The target was a barrier-to-autointegration factor-like protein from Arthropoda.

Target sequence: MSNEDDDDSVMSSTSQKHRNFASEPMGDKGVNELAGIGEVLSKRLEAKGFDKAYVVLGQFLVLKKHEELFIDWMKDICSANTKQASECYHCISDWCDEFL

Starting nanobody, numbered sequentially along the chain: QVQLVESGGGVVQTGDSLMLSCTVSGHTDDILLMGWFRQTPRKQREFVAAIFVIVDAEIYGNSVKGRFTVSRDNAKNMVYLRMNSLKPEDTAVYFCAVLSDPAFLSVSDESFDYWGQGTQVTVSS

Here is the predicted structure of the unmutated complex.
């Protein structure tokens, strides 16, 4: 799936969803508000106890902000593809750069 | 209500280590961050370190990264700051603080709900 385009990882990595999330305090936002996480992935994450974005932030911090480890975790926990997991990683990473 | 009591401050020499403790009591069930700030006379409070409680993840300010360690007692009533390789610029009043409202999750001092009285740390040249 994610292999088809290799999506231009260069300049177009920031979607409107990414910018909306990373520009505001996290609050009680659901996990579905993270870039890369749509309805399907959010349901899978919620089923595993990751219903709020700040719980995913917790995991990001446990993995020491290492991108490769976070991507592997997303693939394991909710069957995300590489593109989805990378989008989520960078969304949380940018949020952390601003707020933590 | 959450109540915070710091201890362990004092006068030490450059290069020394010191450990601060904070006893946290009251309504602790909703706490998201437990941590430490410091303040010098001329400046706003500076974030030092915190623990993100739900996973015990450590967060550090840039000026102390690699030198300070934040930790928490498993009984969950104590948070600690071990300060190694102390420098004169670490001289400050150190405050224990907690954040419980996810709406304000950040390391900004304005986001922290409850504060201790502070303990003085003085690092001599």
């Amino acid at each position: 799936m994610s292999n088809e385009d290799d999506d231009d990882s260069v300049m177009s990595s920031t979607s409107q969803k990414h910018r909306n999330f990373a520009s505001e305090p996290m609050g009680d936002k659901g996990v579905n508000e993270l870039a890369g996480i749509g309805e399907v992935l959010s349901k899978r994450l919620e089923a595993k106890g990751f219903d709020k974005a700040y719980v995913v932030l917790g995991q990001f911090l446990v993995l020491k902000k290492h991108e490769e480890l976070f991507i592997d975790w997303m693939k394991d926990i909710c069957s995300a593809n590489t593109k989805q997991a990378s989008e989520c990683y960078h969304c949380i990473s940018d949020w952390c750069d601003e707020f933590l | 209500q959450v109540q915070l009591v710091e201890s362990g401050g004092g006068v030490v020499q450059t290069g020394d280590s010191l450990m601060l403790s904070c006893t946290v009591s009251g309504h602790t069930d909703d706490i998201l961050l437990m941590g430490w700030f410091r303040q010098t006379p001329r400046k706003q409070r500076e974030f030092v370190a915190a623990i993100f409680v739900i996973v015990d993840a450590e967060i550090y300010g840039n000026s102390v990264k690699g030198r300070f360690t934040v930790s928490r007692d498993n009984a969950k009533n104590m948070v600690y700051l071990r300060m190694n390789s102390l420098k004169p610029e670490d001289t400050a009043v150190y405050f224990c603080a907690v954040l419980s409202d996810p709406a304000f999750l950040s390391v900004s001092d304005e986001s922290f709900d409850y504060w201790g009285q502070g303990t003085q740390v003085t690092v001599s040249s």

All structures and effects on binding described here were predicted by a model, and none was measured.

## Round 1: A103Q

Summary for A103Q: a predicted setback. Binder A103, in CDR3, had only grazed P25 and G27 in a target loop. With glutamine there, no reliable pose emerged, perhaps because the longer side chain lacked room. The starting design remained the reference.

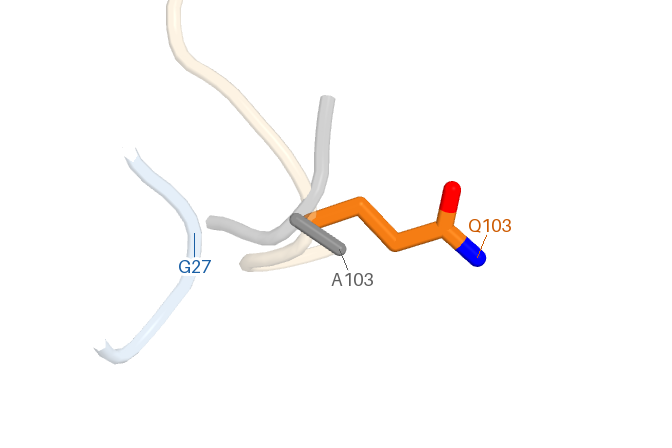
A103Q laid onto the earlier pose near target G27, with the old side chain gray, the new one orange and target residues blue. Only one of the repeated predictions is pictured each time, with dashes for its possible hydrogen bonds; only those that persist from model to model count as bonds in the text.

## Round 2: I59V+S106G+V107F

Computationally, the binder carrying I59V+S106G+V107F bound less favorably than the reference. In CDR2, I59 had rested against target L61 and L100. In CDR3, S106 had met target F99, while V107 touched L100 and shared a backbone hydrogen bond with F99. The variant could not be placed confidently and was dropped, with no single swap identifiable as the cause.

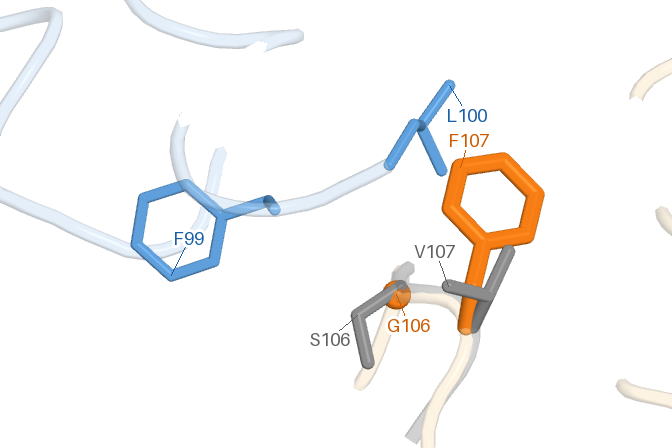
V107F and S106G laid onto the earlier pose beside target F99 and L100.

## Round 3: V55W+A57L+A103H

In silico, the V55W+A57L+A103H variant's affinity declined relative to the reference. Binder V55 had lain against G58 and V62 of a target helix, and binder A57 against L61. All three swaps added bulk, so crowding was plausible, but the uncertain pose left that unconfirmed. The reference stood.

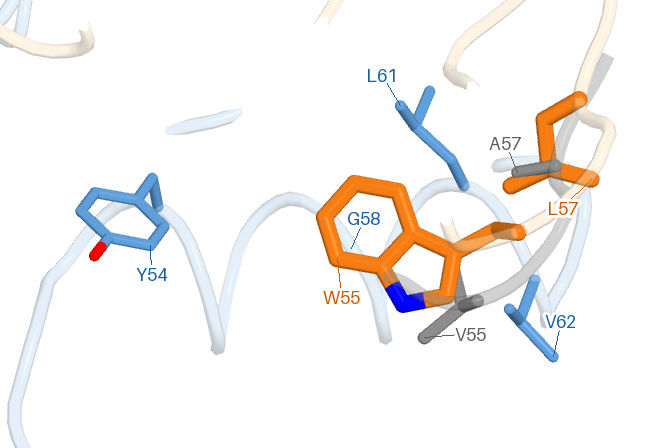
V55W and A57L with target Y54, G58, L61 and V62.

## Round 4: P102I+V107T

Summary for P102I+V107T: a large predicted improvement. Binder P102 had touched target Y54 and formed a backbone hydrogen bond with G27. Isoleucine gave up that bond but packed against both residues. Binder T107 kept valine's contacts and added a hydrogen bond to the backbone of L100, the target's last residue.

Threonine resembles valine in shape but carries a hydroxyl, which suits a site offering both a nonpolar side chain and polar backbone atoms. Either swap may have driven the gain, which came even though binder F52 lost touch with target Y54 in this model. The variant became the reference.

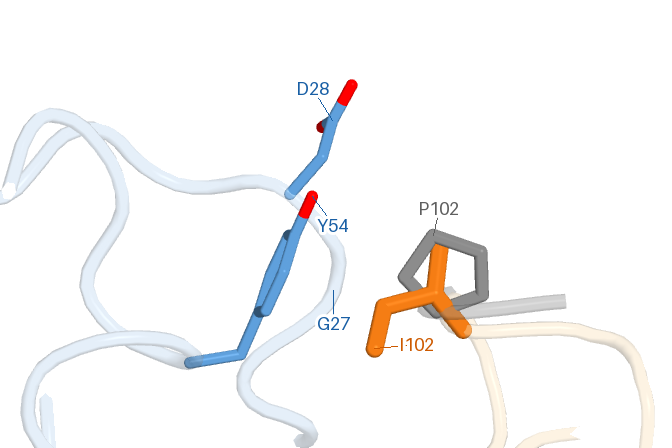
P102I with target G27, D28 and Y54.

## Round 5: S106G

Computationally, the binder carrying S106G bound more favorably than the reference. Serine had pressed against target F99, whereas glycine only brushed F99 and L100. Next door, binder L105, already against target W95, gained contact with M26. Removing the side chain may have let CDR3 settle more comfortably. The swap was kept, showing that a member of a losing combination, as in round 2, could help in another setting.

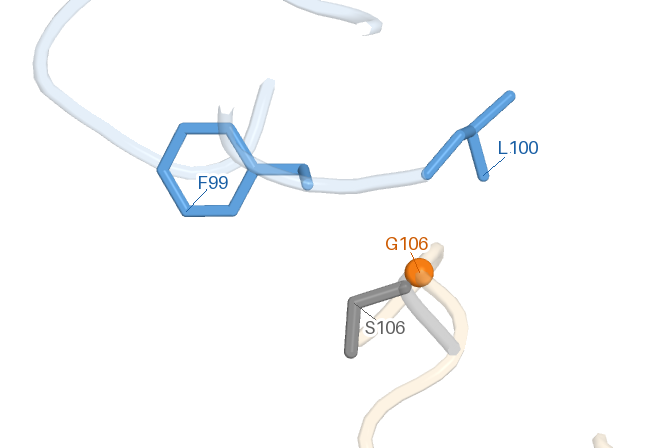
S106G beside target F99 and L100.

## Round 6: I54V+G106S

In silico, the I54V+G106S variant's affinity fell far below that of the reference. Binder position 54, in CDR2, still met target Y54 after the change to valine. Serine regained its contact with target F99, but binder L105 lost M26 and binder I59 lost L100. This fitted a preference for glycine at 106, although the shorter valine may also have contributed. Neither swap was kept.

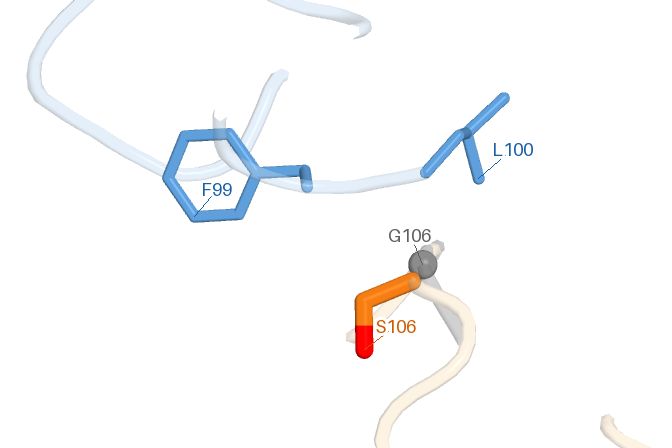
G106S beside target F99 and L100.

## Round 7: I54F+A57V+T107E

Summary for I54F+A57V+T107E: a large predicted setback. The swaps enlarged the binder residues facing target Y54 and L61, and replaced the threonine bonded to the backbone of L100. Glutamate brings a negative charge and lacks threonine's hydroxyl donor, a possible mismatch there. No dependable pose was found to test that idea, and the reference was unchanged.

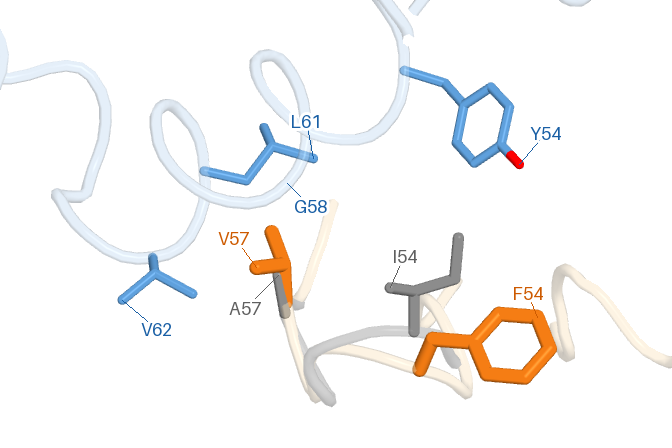
A57V and I54F laid onto the earlier pose with target Y54, G58, L61 and V62.

## Round 8: L33F+I54L+A103Q

Computationally, the binder carrying L33F+I54L+A103Q bound much less favorably than the reference. Binder L33, in CDR1, had made no lasting contact, while I54 had leaned on target Y54. The variant had no trustworthy pose and was discarded. A103Q was a reasonable suspect, having lost on its own in round 1.

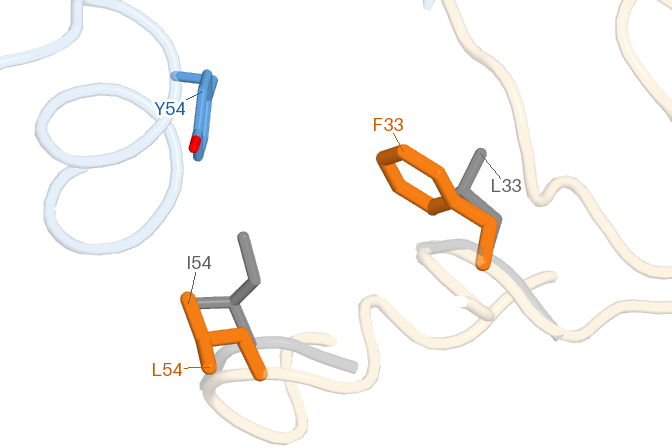
I54L and L33F laid onto the earlier pose near target Y54.

## Round 9: L32V+I54L+S108R

In silico, the L32V+I54L+S108R variant's affinity improved over the reference. Binder L54 kept the contact with target Y54 and also reached target V55. Leucine branches farther from the backbone than isoleucine, which may have suited this nonpolar stretch of helix. Binder positions 32 and 108 made no persistent contact before or after, though indirect effects could not be excluded. All three swaps entered the reference.

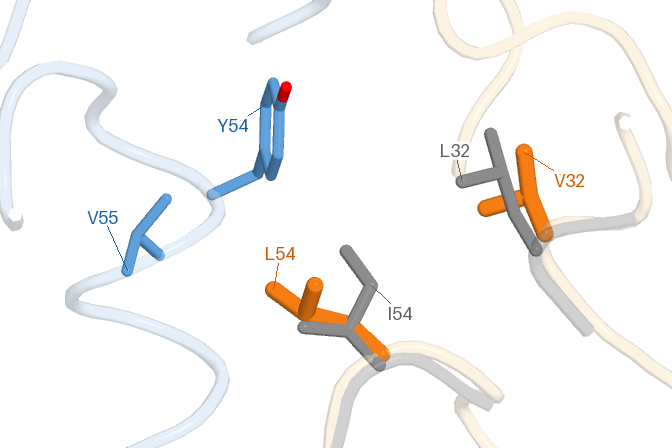
I54L and L32V with target Y54 and V55.

## Round 10: L54D+I59P+L105M

Summary for L54D+I59P+L105M: a large predicted setback. Aspartate put a charge where binder L54 had covered target Y54 and V55. Proline constrained the backbone at binder 59, and flexible methionine replaced the leucine against target M26 and W95. Any of these could have disturbed nonpolar packing, but the pose was unresolved. The reference was retained.

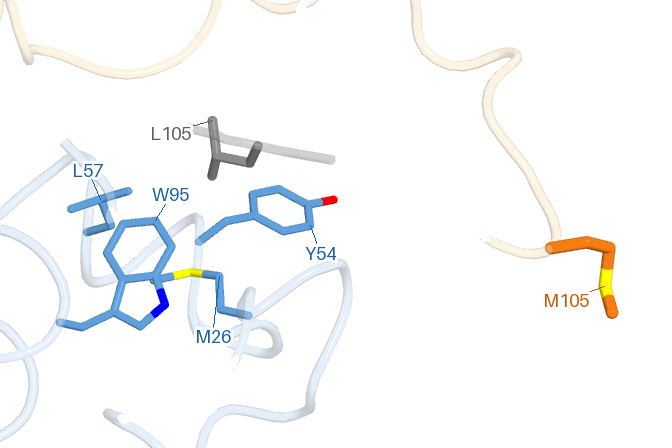
L105M laid onto the earlier pose with target M26, Y54, L57 and W95.

## Round 11: I59T+T107I

Computationally, the binder carrying I59T+T107I bound far less favorably than the reference. Both binder positions had touched target L100, and the swaps exchanged their chemistry. Position 59, also against target L61, became more polar, while 107 lost its hydroxyl. No convincing pose resulted, suggesting that the two sites were not interchangeable. The pair was rejected.

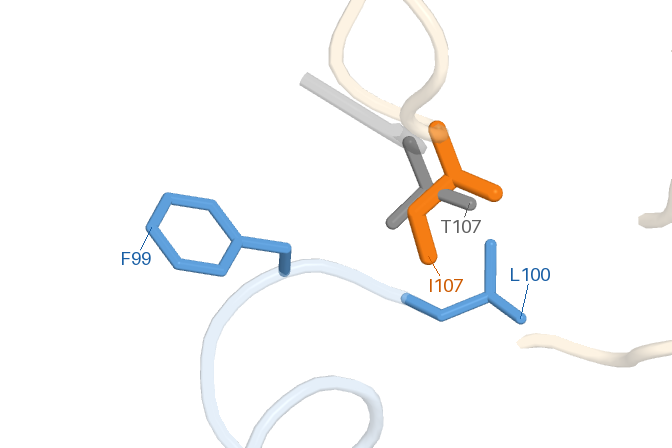
T107I beside target F99 and L100.

## Round 12: F52N+V55Q+A103H

In silico, the F52N+V55Q+A103H variant's affinity dropped sharply relative to the reference. In the reference, the ring of binder F52 spanned target Y54, L57, G58 and L61, with binder V55 farther along the same helix. Polar amides were probably poor substitutes on this greasy surface, but histidine at binder 103 complicated the reading, and the pose was unreliable. The reference held.

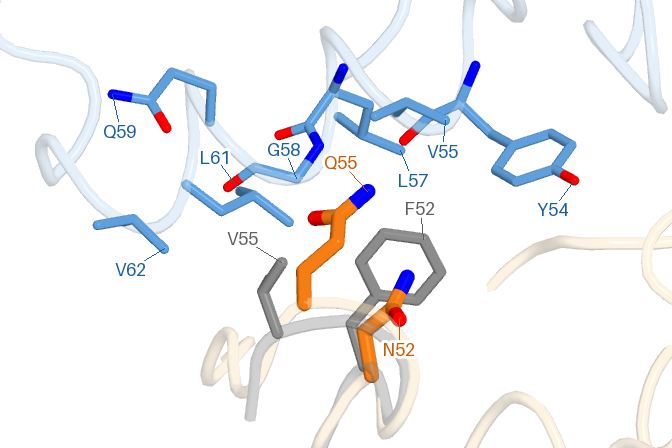
F52N and V55Q laid onto the earlier pose with target Y54, V55, L57, G58, Q59, L61 and V62.

## Round 13: G106A

Summary for G106A: a large predicted setback. The binder shifted, and position 106 moved from target F99 and L100 to faint contact with K48 and I77. Binder L54, V55 and A57 lost their contacts with target V55, V62 and L61, respectively. Since one methyl group was enough, the site probably needed glycine's small size or backbone freedom. Glycine stayed.

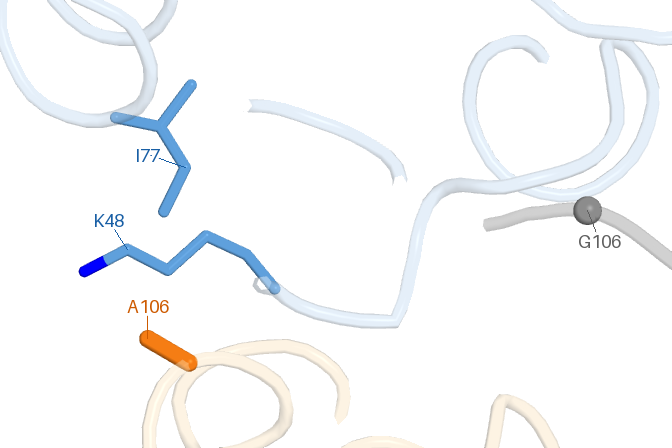
G106A near target K48 and I77, with the old binder laid onto the new pose.

## Round 14: V55G+I102W

Computationally, the binder carrying V55G+I102W bound less favorably than the reference. The pose moved, and binder G55 made a backbone hydrogen bond to target K64 in place of valine's packing. Binder W102 extended beyond target Y54 to L57 and L61. Binder L54 gained target G58 and V62, while F52 left Y54, L57 and G58 and picked up L100. Tryptophan may have displaced F52 from its site, so the new contacts came at a cost. The variant was set aside.

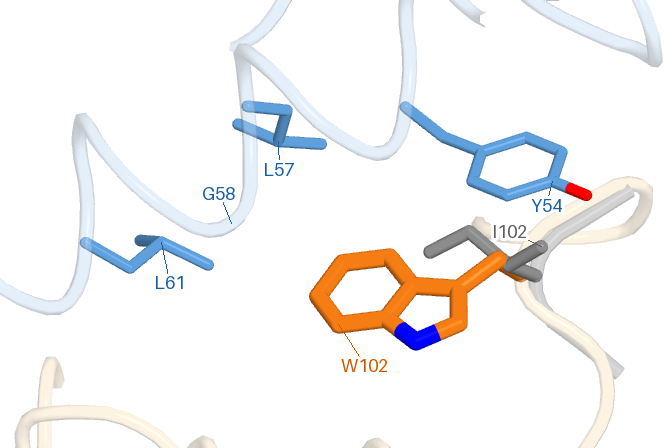
I102W with target Y54, L57, G58 and L61, with the old binder laid onto the new pose.

## Round 15: L54K+I59T

In silico, the L54K+I59T variant's affinity declined steeply relative to the reference. Binder K54 made no stable contact where leucine had met target Y54 and V55. Binder T59 lost target L61 but kept L100 and bonded to its backbone. In the shifted pose, binder F52 and L105 also reached L100, and T107 gained a hydrogen bond to the backbone of target F99. However, F52 again left target Y54, L57 and G58. Extra bonds at the target's tail apparently could not repay lost packing on the helix, and neither swap was adopted.

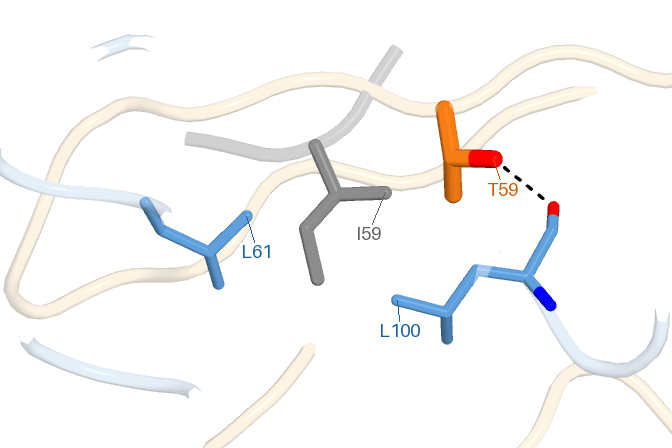
I59T with target L61 and L100.

## Round 16: I102P+L105F

Summary for I102P+L105F: a large predicted setback. Proline returned where binder I102 had met target Y54, and a rigid ring replaced L105 against target M26 and W95. The model could not settle on a pose, so the two effects could not be separated. The reference was kept.

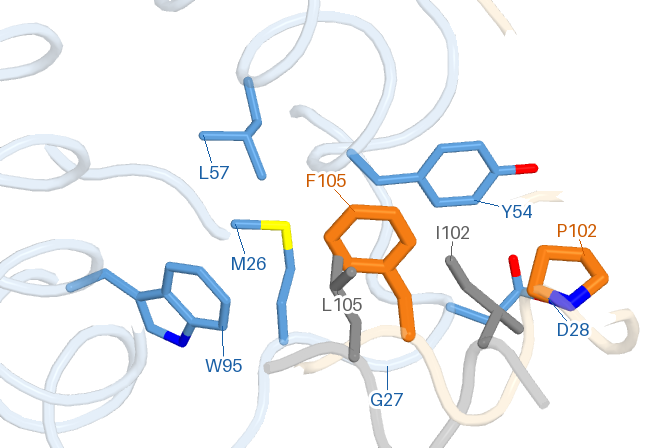
L105F and I102P with target M26, G27, D28, Y54, L57 and W95.

## The final design

The best design came from round 9 and carried L32V+I54L+P102I+S106G+V107T+S108R. It had a confidently modelled interface and was predicted to bind far better than the start.

Final sequence: QVQLVESGGGVVQTGDSLMLSCTVSGHTDDIVLMGWFRQTPRKQREFVAAIFVLVDAEIYGNSVKGRFTVSRDNAKNMVYLRMNSLKPEDTAVYFCAVLSDIAFLGTRDESFDYWGQGTQVTVSS

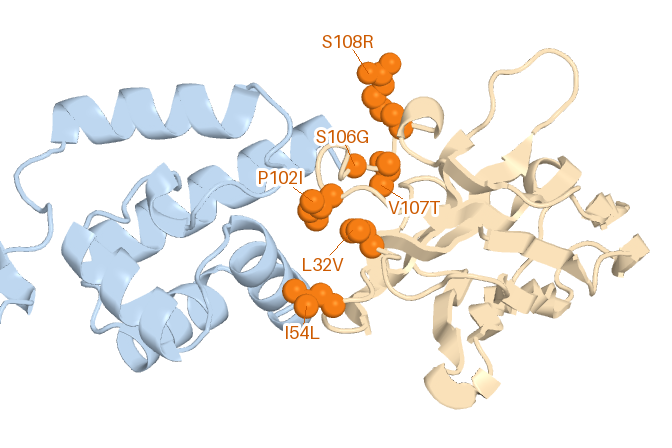
The final complex, with the target pale blue, the binder pale orange and side chains that differ from the start as orange spheres.

The predictions favored nonpolar coverage of the target helix from Y54 to V62. On the binder, this came from aromatic F52, aliphatic L54, V55, I59 and I102, and small A57. Binder L105 extended the packing to target M26 and W95. At the target's tail, the favored pairing was glycine at binder 106, the preference best supported by single swaps, and threonine at 107, bonded to the backbones of F99 and L100.

The predictions argued against a side chain at binder 106 and against glutamine at 103. More tentatively, because the swaps came in groups, they disfavored charge at binder 54 or 107, polar residues at 52, 55 or 59, and added bulk at 55, 57, 102 or 105. Throughout, they favored keeping binder F52 seated on the target helix over gaining contacts elsewhere.